# A minibinder against alkylmercury lyase

The binder covered a broad surface of alkylmercury lyase from a Chloroflexota bacterium: exposed strand edges on one side, an aromatic patch in the middle, and a helical face with several polar side chains on the other. All structures and binding effects here came from prediction, so they are plausible estimates rather than measurements.

Target sequence: MNDERAMERVWDARHFVYAFWVEHTHPPTVQDTANGLGIELESVRALYEELGKRHALLLMPGTHSIRMAWPFSGVPTGYRVRVGTQNYYANCAWDSFGIPAALHADAQIDAFCSNTQEPLHFTVRQGKISGDSAVIYFRIPFANWYDDLVFT

Starting design, 63 residues: NLFNFDFDEPFDLYLTPDGDFRDEDGEVIDLEFDIDKDVRSGELSPLEEFLFYASFSATIFRR

Backbone model:
Amino acid sequence: MNDERAMERVWDARHFVYAFWVEHTHPPTVQDTANGLGIELESVRALYEELGKRHALLLMPGTHSIRMAWPFSGVPTGYRVRVGTQNYYANCAWDSFGIPAALHADAQIDAFCSNTQEPLHFTVRQGKISGDSAVIYFRIPFANWYDDLVFT
Amino acid sequence: NLFNFDFDEPFDLYLTPDGDFRDEDGEVIDLEFDIDKDVRSGELSPLEEFLFYASFSATIFRR
Repeated sequence: MNDERAMERVWDARHFVYAFWVEHTHPPTVQDTANGLGIELESVRALYEELGKRHALLLMPGTHSIRMAWPFSGVPTGYRVRVGTQNYYANCAWDSFGIPAALHADAQIDAFCSNTQEPLHFTVRQGKISGDSAVIYFRIPFANWYDDLVFT
Repeated sequence: NLFNFDFDEPFDLYLTPDGDFRDEDGEVIDLEFDIDKDVRSGELSPLEEFLFYASFSATIFRR
């Protein structure tokens, strides 16, 4: 009915999800978001579903558990980023560099070489990266890729 | 800078001794995303769409 007001709630929920993740190093549960926004659990579930449809986050299939909102992973991965005393998980090597970039912060990054599984380590300081020498390869065309991820 | 890439083809980013990622043409690739500013009311930008999908497509190799 009130489409403009409904969309404001969707974007407010997105902002809350990110703010919570930055502070706590993990995604908010439906209950966390309901408490934070002062709304009903069913309303949060609907907001999470709408955010997923819009590619603002990815839910674990069949659930309302947040799997990913760029650059953060909601599940442990081999891509770990320390910012001060806070430890985040990234979805892949690129997202690992996305965390300090998005937060405008220094970081320590632990990753793995994709073909050998040897550990890699990087330091980000004032936007500059040092540590292991590396190449990042992007292989999947996005025009085809979104058809596999978009569900409704 | 990522807005200028043809996302229909594979590409490499090289971490250089200067501490930057560069593409195959030598252009510095910067992420200009600020969570407090860019997680805003409204539709996702082309950069945000790219970042969503890139989360599952990128690999990393030691040089």

Each round applied one or two swaps to the working design, meaning the best binder so far. Swaps were carried forward only where stated.

## The first strand and second helix

Round 1 combined L13M and A58Y and was predicted to weaken binding greatly. In the binder's first strand, Leu13 had rested against target Trp94 and Phe138, while the binder's loop residue Ala58 also touched Phe138. The variant could not be placed reliably on the target. Tyrosine may have been too bulky for an alanine's space, but neither swap was tested alone.

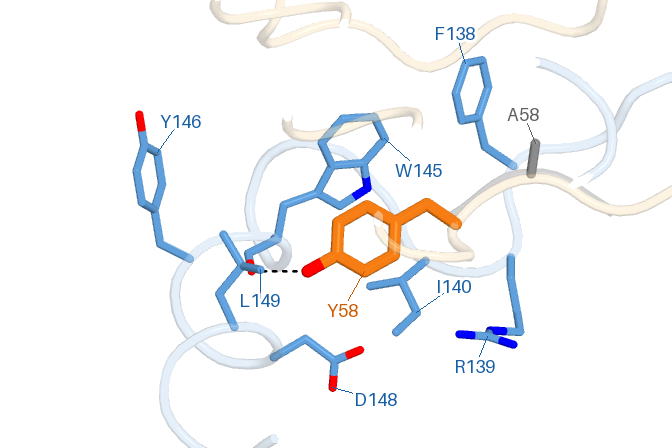
A58Y near target Phe138, Ile140 and Trp145, with the old side chain gray, the new one orange and target residues blue. Only one of the repeated predictions is pictured each time, with dashes for its possible hydrogen bonds; the discussion ignores those that don't recur across predictions.

Round 2, S55L with S57L, was expected to give a far weaker binder. Ser55, in the binder's second helix, had hydrogen-bonded to target Asp95, and Ser57 in the following loop had touched target Ile140. No dependable bound arrangement emerged, perhaps because the leucines crowded sites that had held small polar groups.

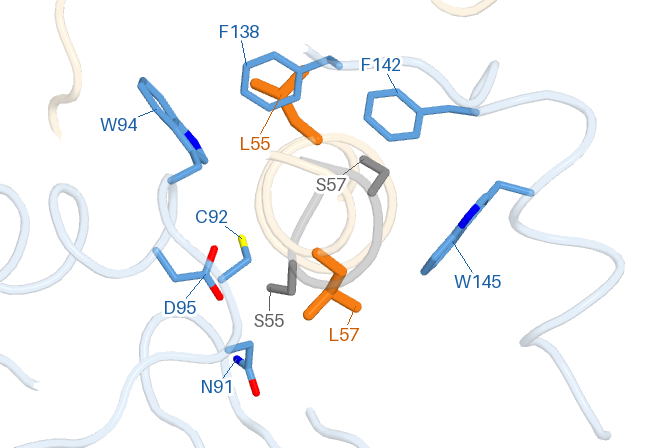
S55L and S57L laid onto the earlier design's pose, near target Asn91, Asp95 and Phe138.

In round 3, L51M was predicted to be neutral. Methionine lay against target Trp70 just as leucine had, suggesting that either hydrophobic side chain could fill this second-helix position.

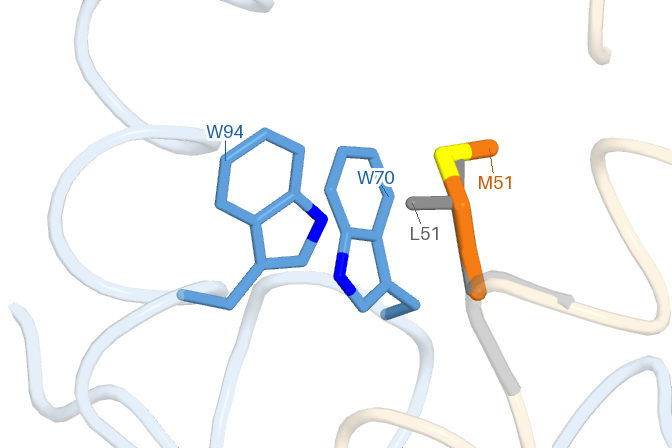
L51M beside target Trp70 and Trp94.

Round 4 paired L51N with T59S and was predicted to strengthen binding, so both swaps entered the working design. Binder Asn51 kept the contact with target Trp70 and added a hydrogen bond to target Trp94. In the binder's third strand, Ser59 retained the backbone pairing with target Tyr137, but lost threonine's additional hydrogen bond there and its contact with target Ser114. An amide can accept a hydrogen bond from tryptophan's ring NH, which plausibly explained the gain, although the swaps were not separated.

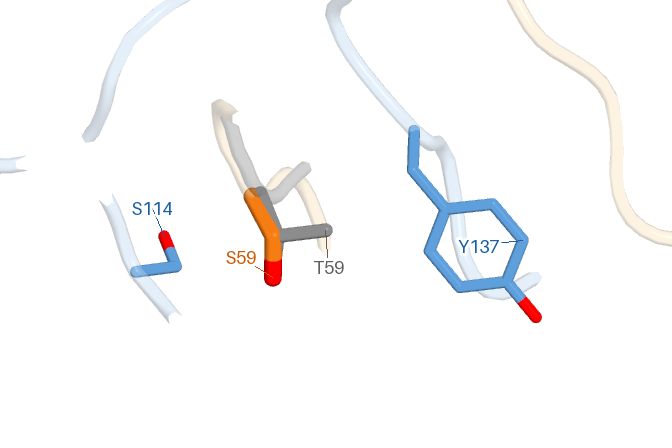
T59S beside target Ser114 and Tyr137.

Round 5 introduced N51A and F61Y, which together were expected to hurt. Binder Ala51 still touched target Trp70 but could not hydrogen-bond to Trp94. On the binder's third strand, Tyr61 kept the backbone pairing with target Val135 while losing the packing against it. Either loss could have mattered.

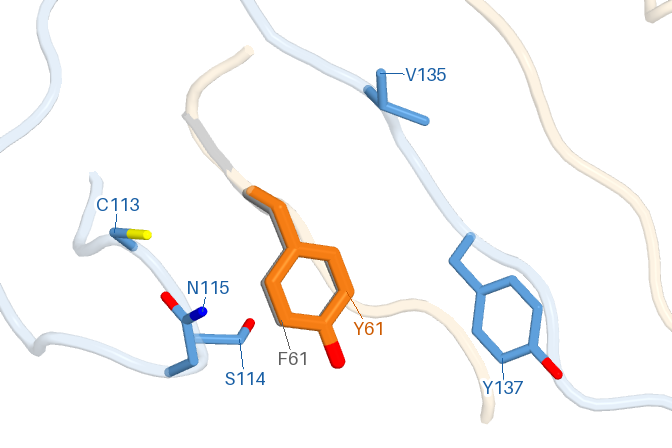
F61Y among target Ser114, Asn115, Val135 and Tyr137.

L13F, in round 6, left predicted binding about the same. Phenylalanine preserved leucine's contacts with target Trp94 and Phe138 and the backbone pairing with target Ile136. The site apparently had room for a ring without rewarding it.

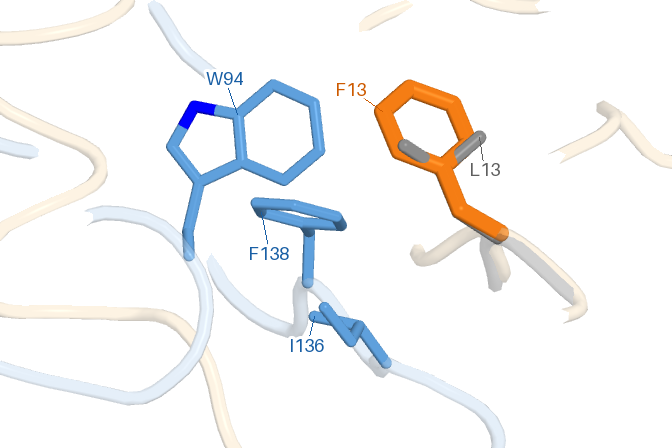
L13F near target Trp94, Ile136 and Phe138.

Round 7 tried S55A, which was expected neither to help nor to hurt. Alanine gave up the hydrogen bond to target Asp95, stayed against target Asn91 and picked up target Met68. That bond therefore seemed dispensable, at least when the replacement was small.

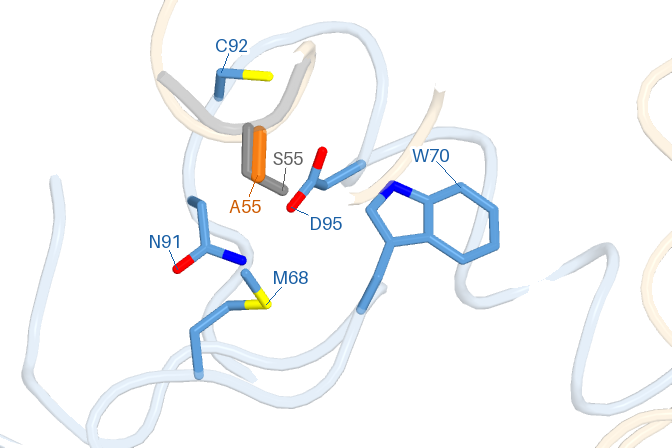
S55A near target Met68, Asn91 and Asp95.

## The flanking positions and the target's helical face

In round 8, the loop swaps I29F and G42L were predicted to be neutral. Binder Phe29 settled against target Trp94, which isoleucine had only grazed. Binder Leu42 traded glycine's backbone hydrogen bond to target Trp11 for one to target Arg54, and met target Met7, Val10 and Trp11. Losses elsewhere, including the bond from binder Arg40 to target His15, may have offset the extra packing.

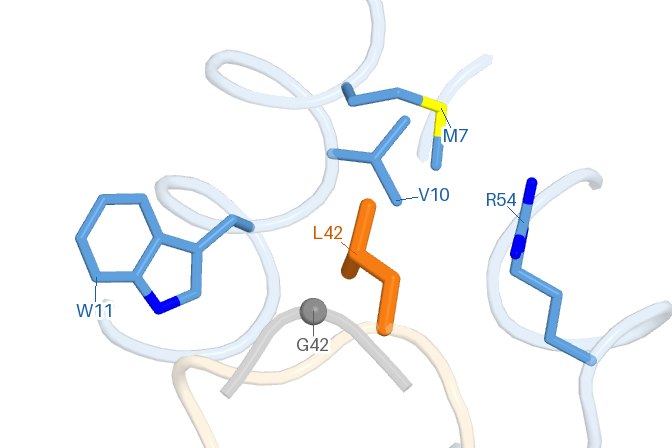
G42L with target Met7, Val10, Trp11 and Arg54.

Round 9's Y14L was expected to bind about as well as the working design. The first-strand tyrosine had leaned on target Val135, whereas leucine only brushed it and Ala134. This side-chain contact probably contributed little.

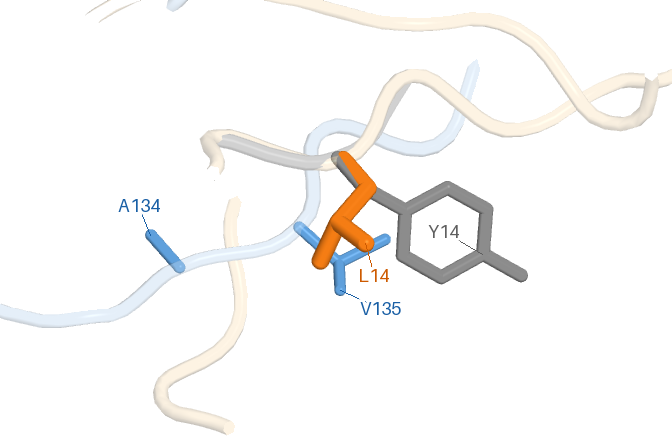
Y14L beside target Ala134 and Val135.

P46T, in round 10, made no appreciable difference to predicted binding. Neither proline nor threonine kept a lasting contact with the target from this position in the second helix.

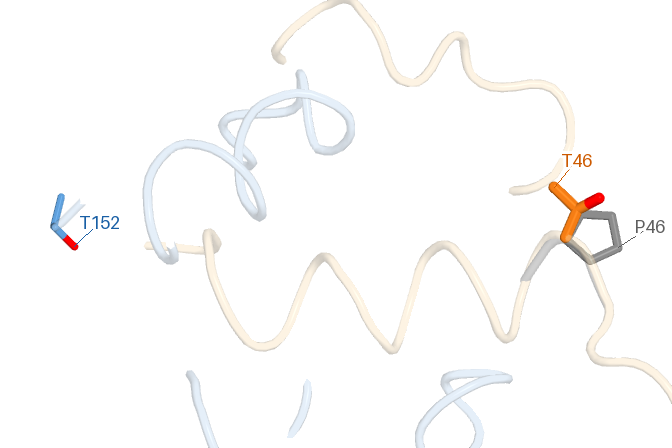
P46T with target Thr152.

Round 11 tested V39T, which was predicted to boost binding and was carried forward. In the binder's first helix, threonine retained valine's contacts with target Arg14, His15 and Tyr18 and added a hydrogen bond to His15. The neighboring binder Asp38 also gained a backbone hydrogen bond to target Arg14. Threonine has nearly the shape of valine, with a hydroxyl replacing one methyl, so it likely satisfied a polar partner without disturbing the fit.

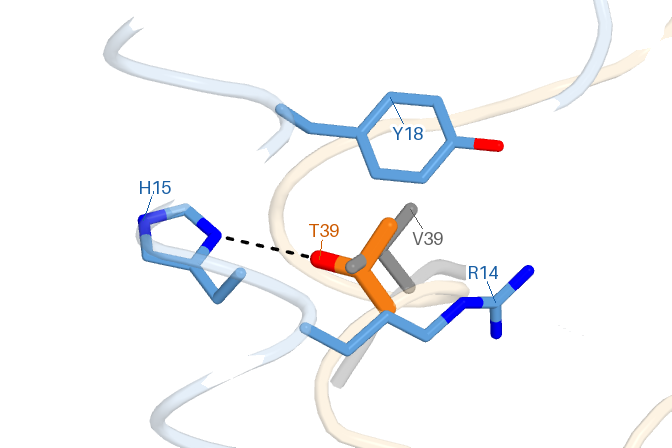
V39T against target Arg14, His15 and Tyr18.

## The aromatic patch and the binder's loops

Round 12 combined F50Y and N51D and was predicted to be deleterious. Binder Phe50 had nestled among target Trp94, Phe138 and Phe142, but tyrosine held no stable contact. Binder Asp51 remained on target Trp70 without the hydrogen bond to Trp94. A hydroxyl or a charge may have been costly to bury among these rings, though the share of each swap was unresolved.

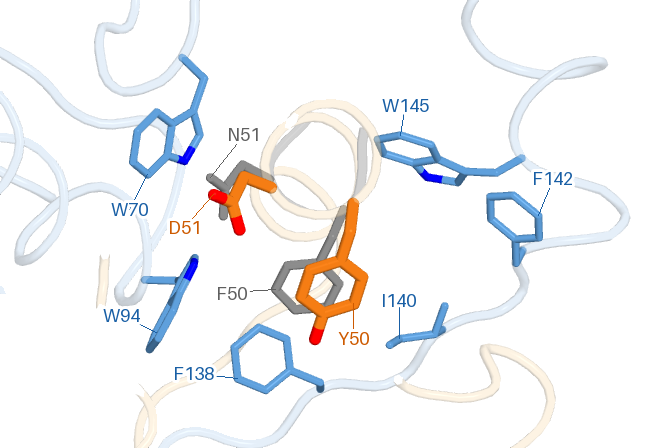
F50Y and N51D with target Trp70, Trp94, Phe138 and Phe142.

The loop swaps D23W and E43F, in round 13, were expected to yield a weaker binder. Binder position 23 had no persistent target contact before or after, and position 43 only skimmed target Trp11, plus Arg14 after the swap. These contacts did not explain the decline, although binder Gly42 lost its bond to target Trp11 and binder Ile29 its packing on target Trp94.

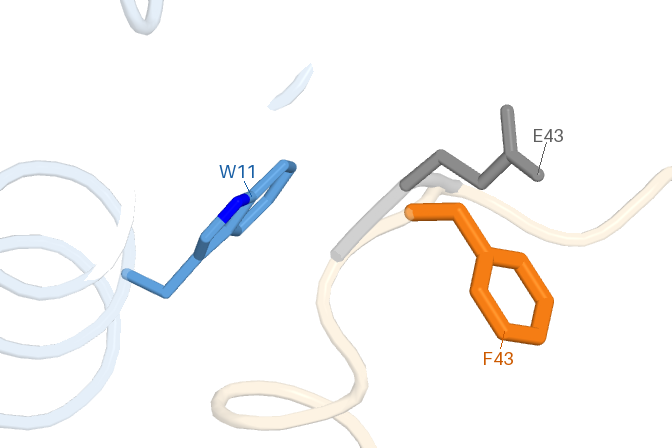
E43F near target Trp11.

Round 14 brought E9K and I29A, with a neutral predicted effect. Binder Lys9, like the glutamate before it, scarcely reached target Ile140, and binder Ala29 still met target Trp94. Together with round 8, this suggested that side-chain size mattered little at position 29.

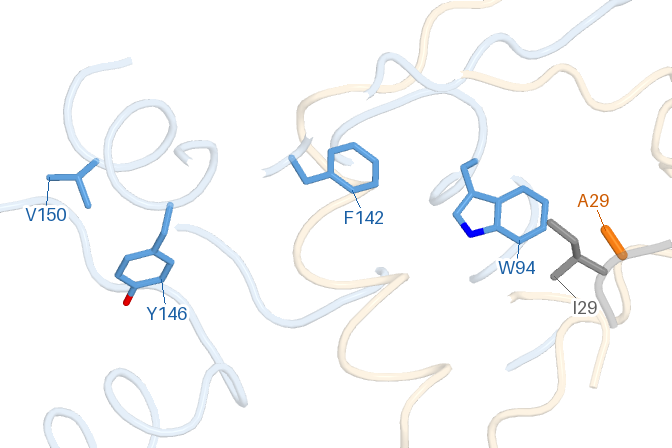
I29A with target Trp94, Phe142 and Tyr146.

In round 15, E9K and Y53Q were predicted to be beneficial, and both joined the working design. Binder Tyr53 had made only glancing contact with target His55 in the preceding working design, whereas glutamine lay against target Phe142 and Trp145. Binder Lys9 remained at the fringe of target Ile140. Since E9K had also appeared in a neutral pair, Y53Q was the likelier contributor, perhaps because a slimmer, flexible side chain fitted the two rings more easily.

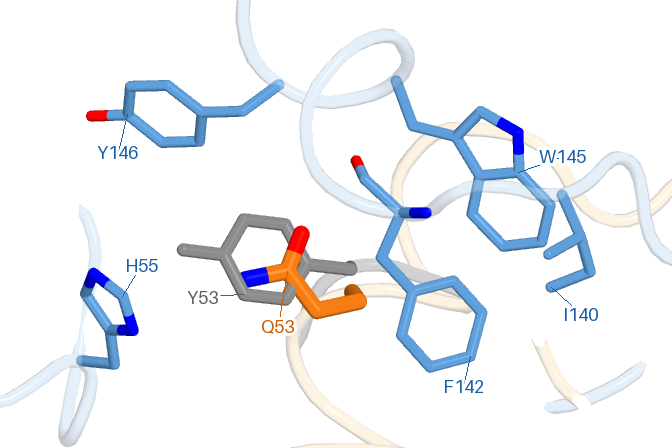
Y53Q near target His55, Phe142 and Trp145.

## The third strand and the helix contacts

Round 16 paired D38Y with R62A and was predicted to diminish binding sharply. Binder position 38 kept its backbone hydrogen bond to target Arg14. In the binder's third strand, Arg62 had formed salt bridges with target Glu118 and Asp132, bonded to the backbone of target Pro119 and rested on target Leu120. Alanine left only faint contacts. Losing this network was the most plausible cause, although R62A was not tested alone.

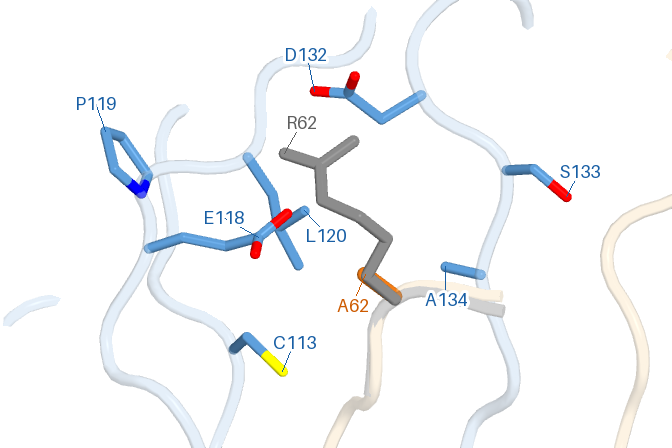
R62A among target Glu118, Pro119, Leu120 and Asp132.

Round 17 applied T39V and Q53Y, restoring two starting residues, and was expected to produce a much weaker binder. Binder Val39 kept its packing but lost the hydrogen bond to target His15, in keeping with round 11. Binder Tyr53 this time bonded to target His55 and touched target Phe142, Trp145 and Leu149, so its contacts did not account for the size of the drop.

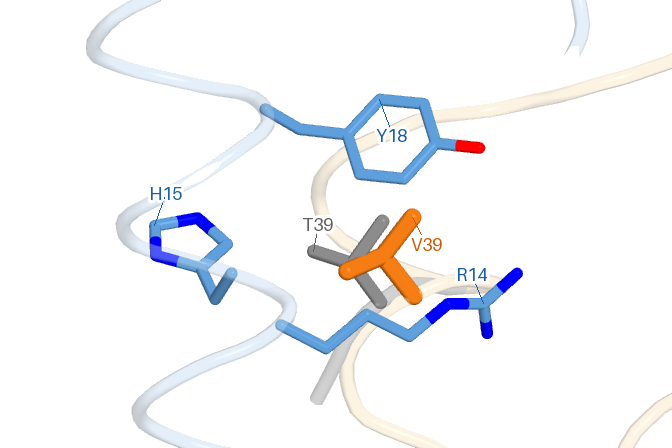
T39V beside target Arg14, His15 and Tyr18.

## The whole interface

The best design was the one from round 15, carrying E9K, V39T, L51N, Y53Q and T59S. It was expected to be a far stronger binder than the start, and its interface was modelled with confidence.

Final design: NLFNFDFDKPFDLYLTPDGDFRDEDGEVIDLEFDIDKDTRSGELSPLEEFNFQASFSASIFRR

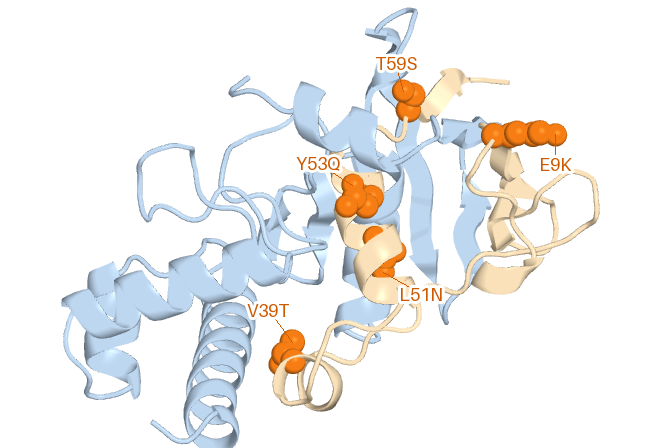
The final complex, with the target pale blue, the binder pale orange and side chains that differ from the start as orange spheres.

The predictions favored a binder whose first and third strands paired with the backbone of target residues 133 to 138, supported by hydrophobic side chains at binder positions 11, 13, 15, 60 and 61. They also favored keeping arginine at 62 for target Glu118 and Asp132, and phenylalanine at 50 for the aromatic patch.

Within that frame, the preferred designs used uncharged polar side chains that also packed: threonine at 39 for target His15, asparagine at 51 for target Trp70 and Trp94, and glutamine at 53 for target Phe142 and Trp145. Only the threonine's predicted benefit was isolated by a single swap. Binder positions 14, 29, 42 and 46 tolerated the changes tried.

On the evidence of paired swaps, the predictions argued against bulk at binder positions 55, 57 and 58, tyrosine at 50, alanine or aspartate at 51, large aromatics at the poorly engaged positions 23 and 43, and removal of the arginine at 62.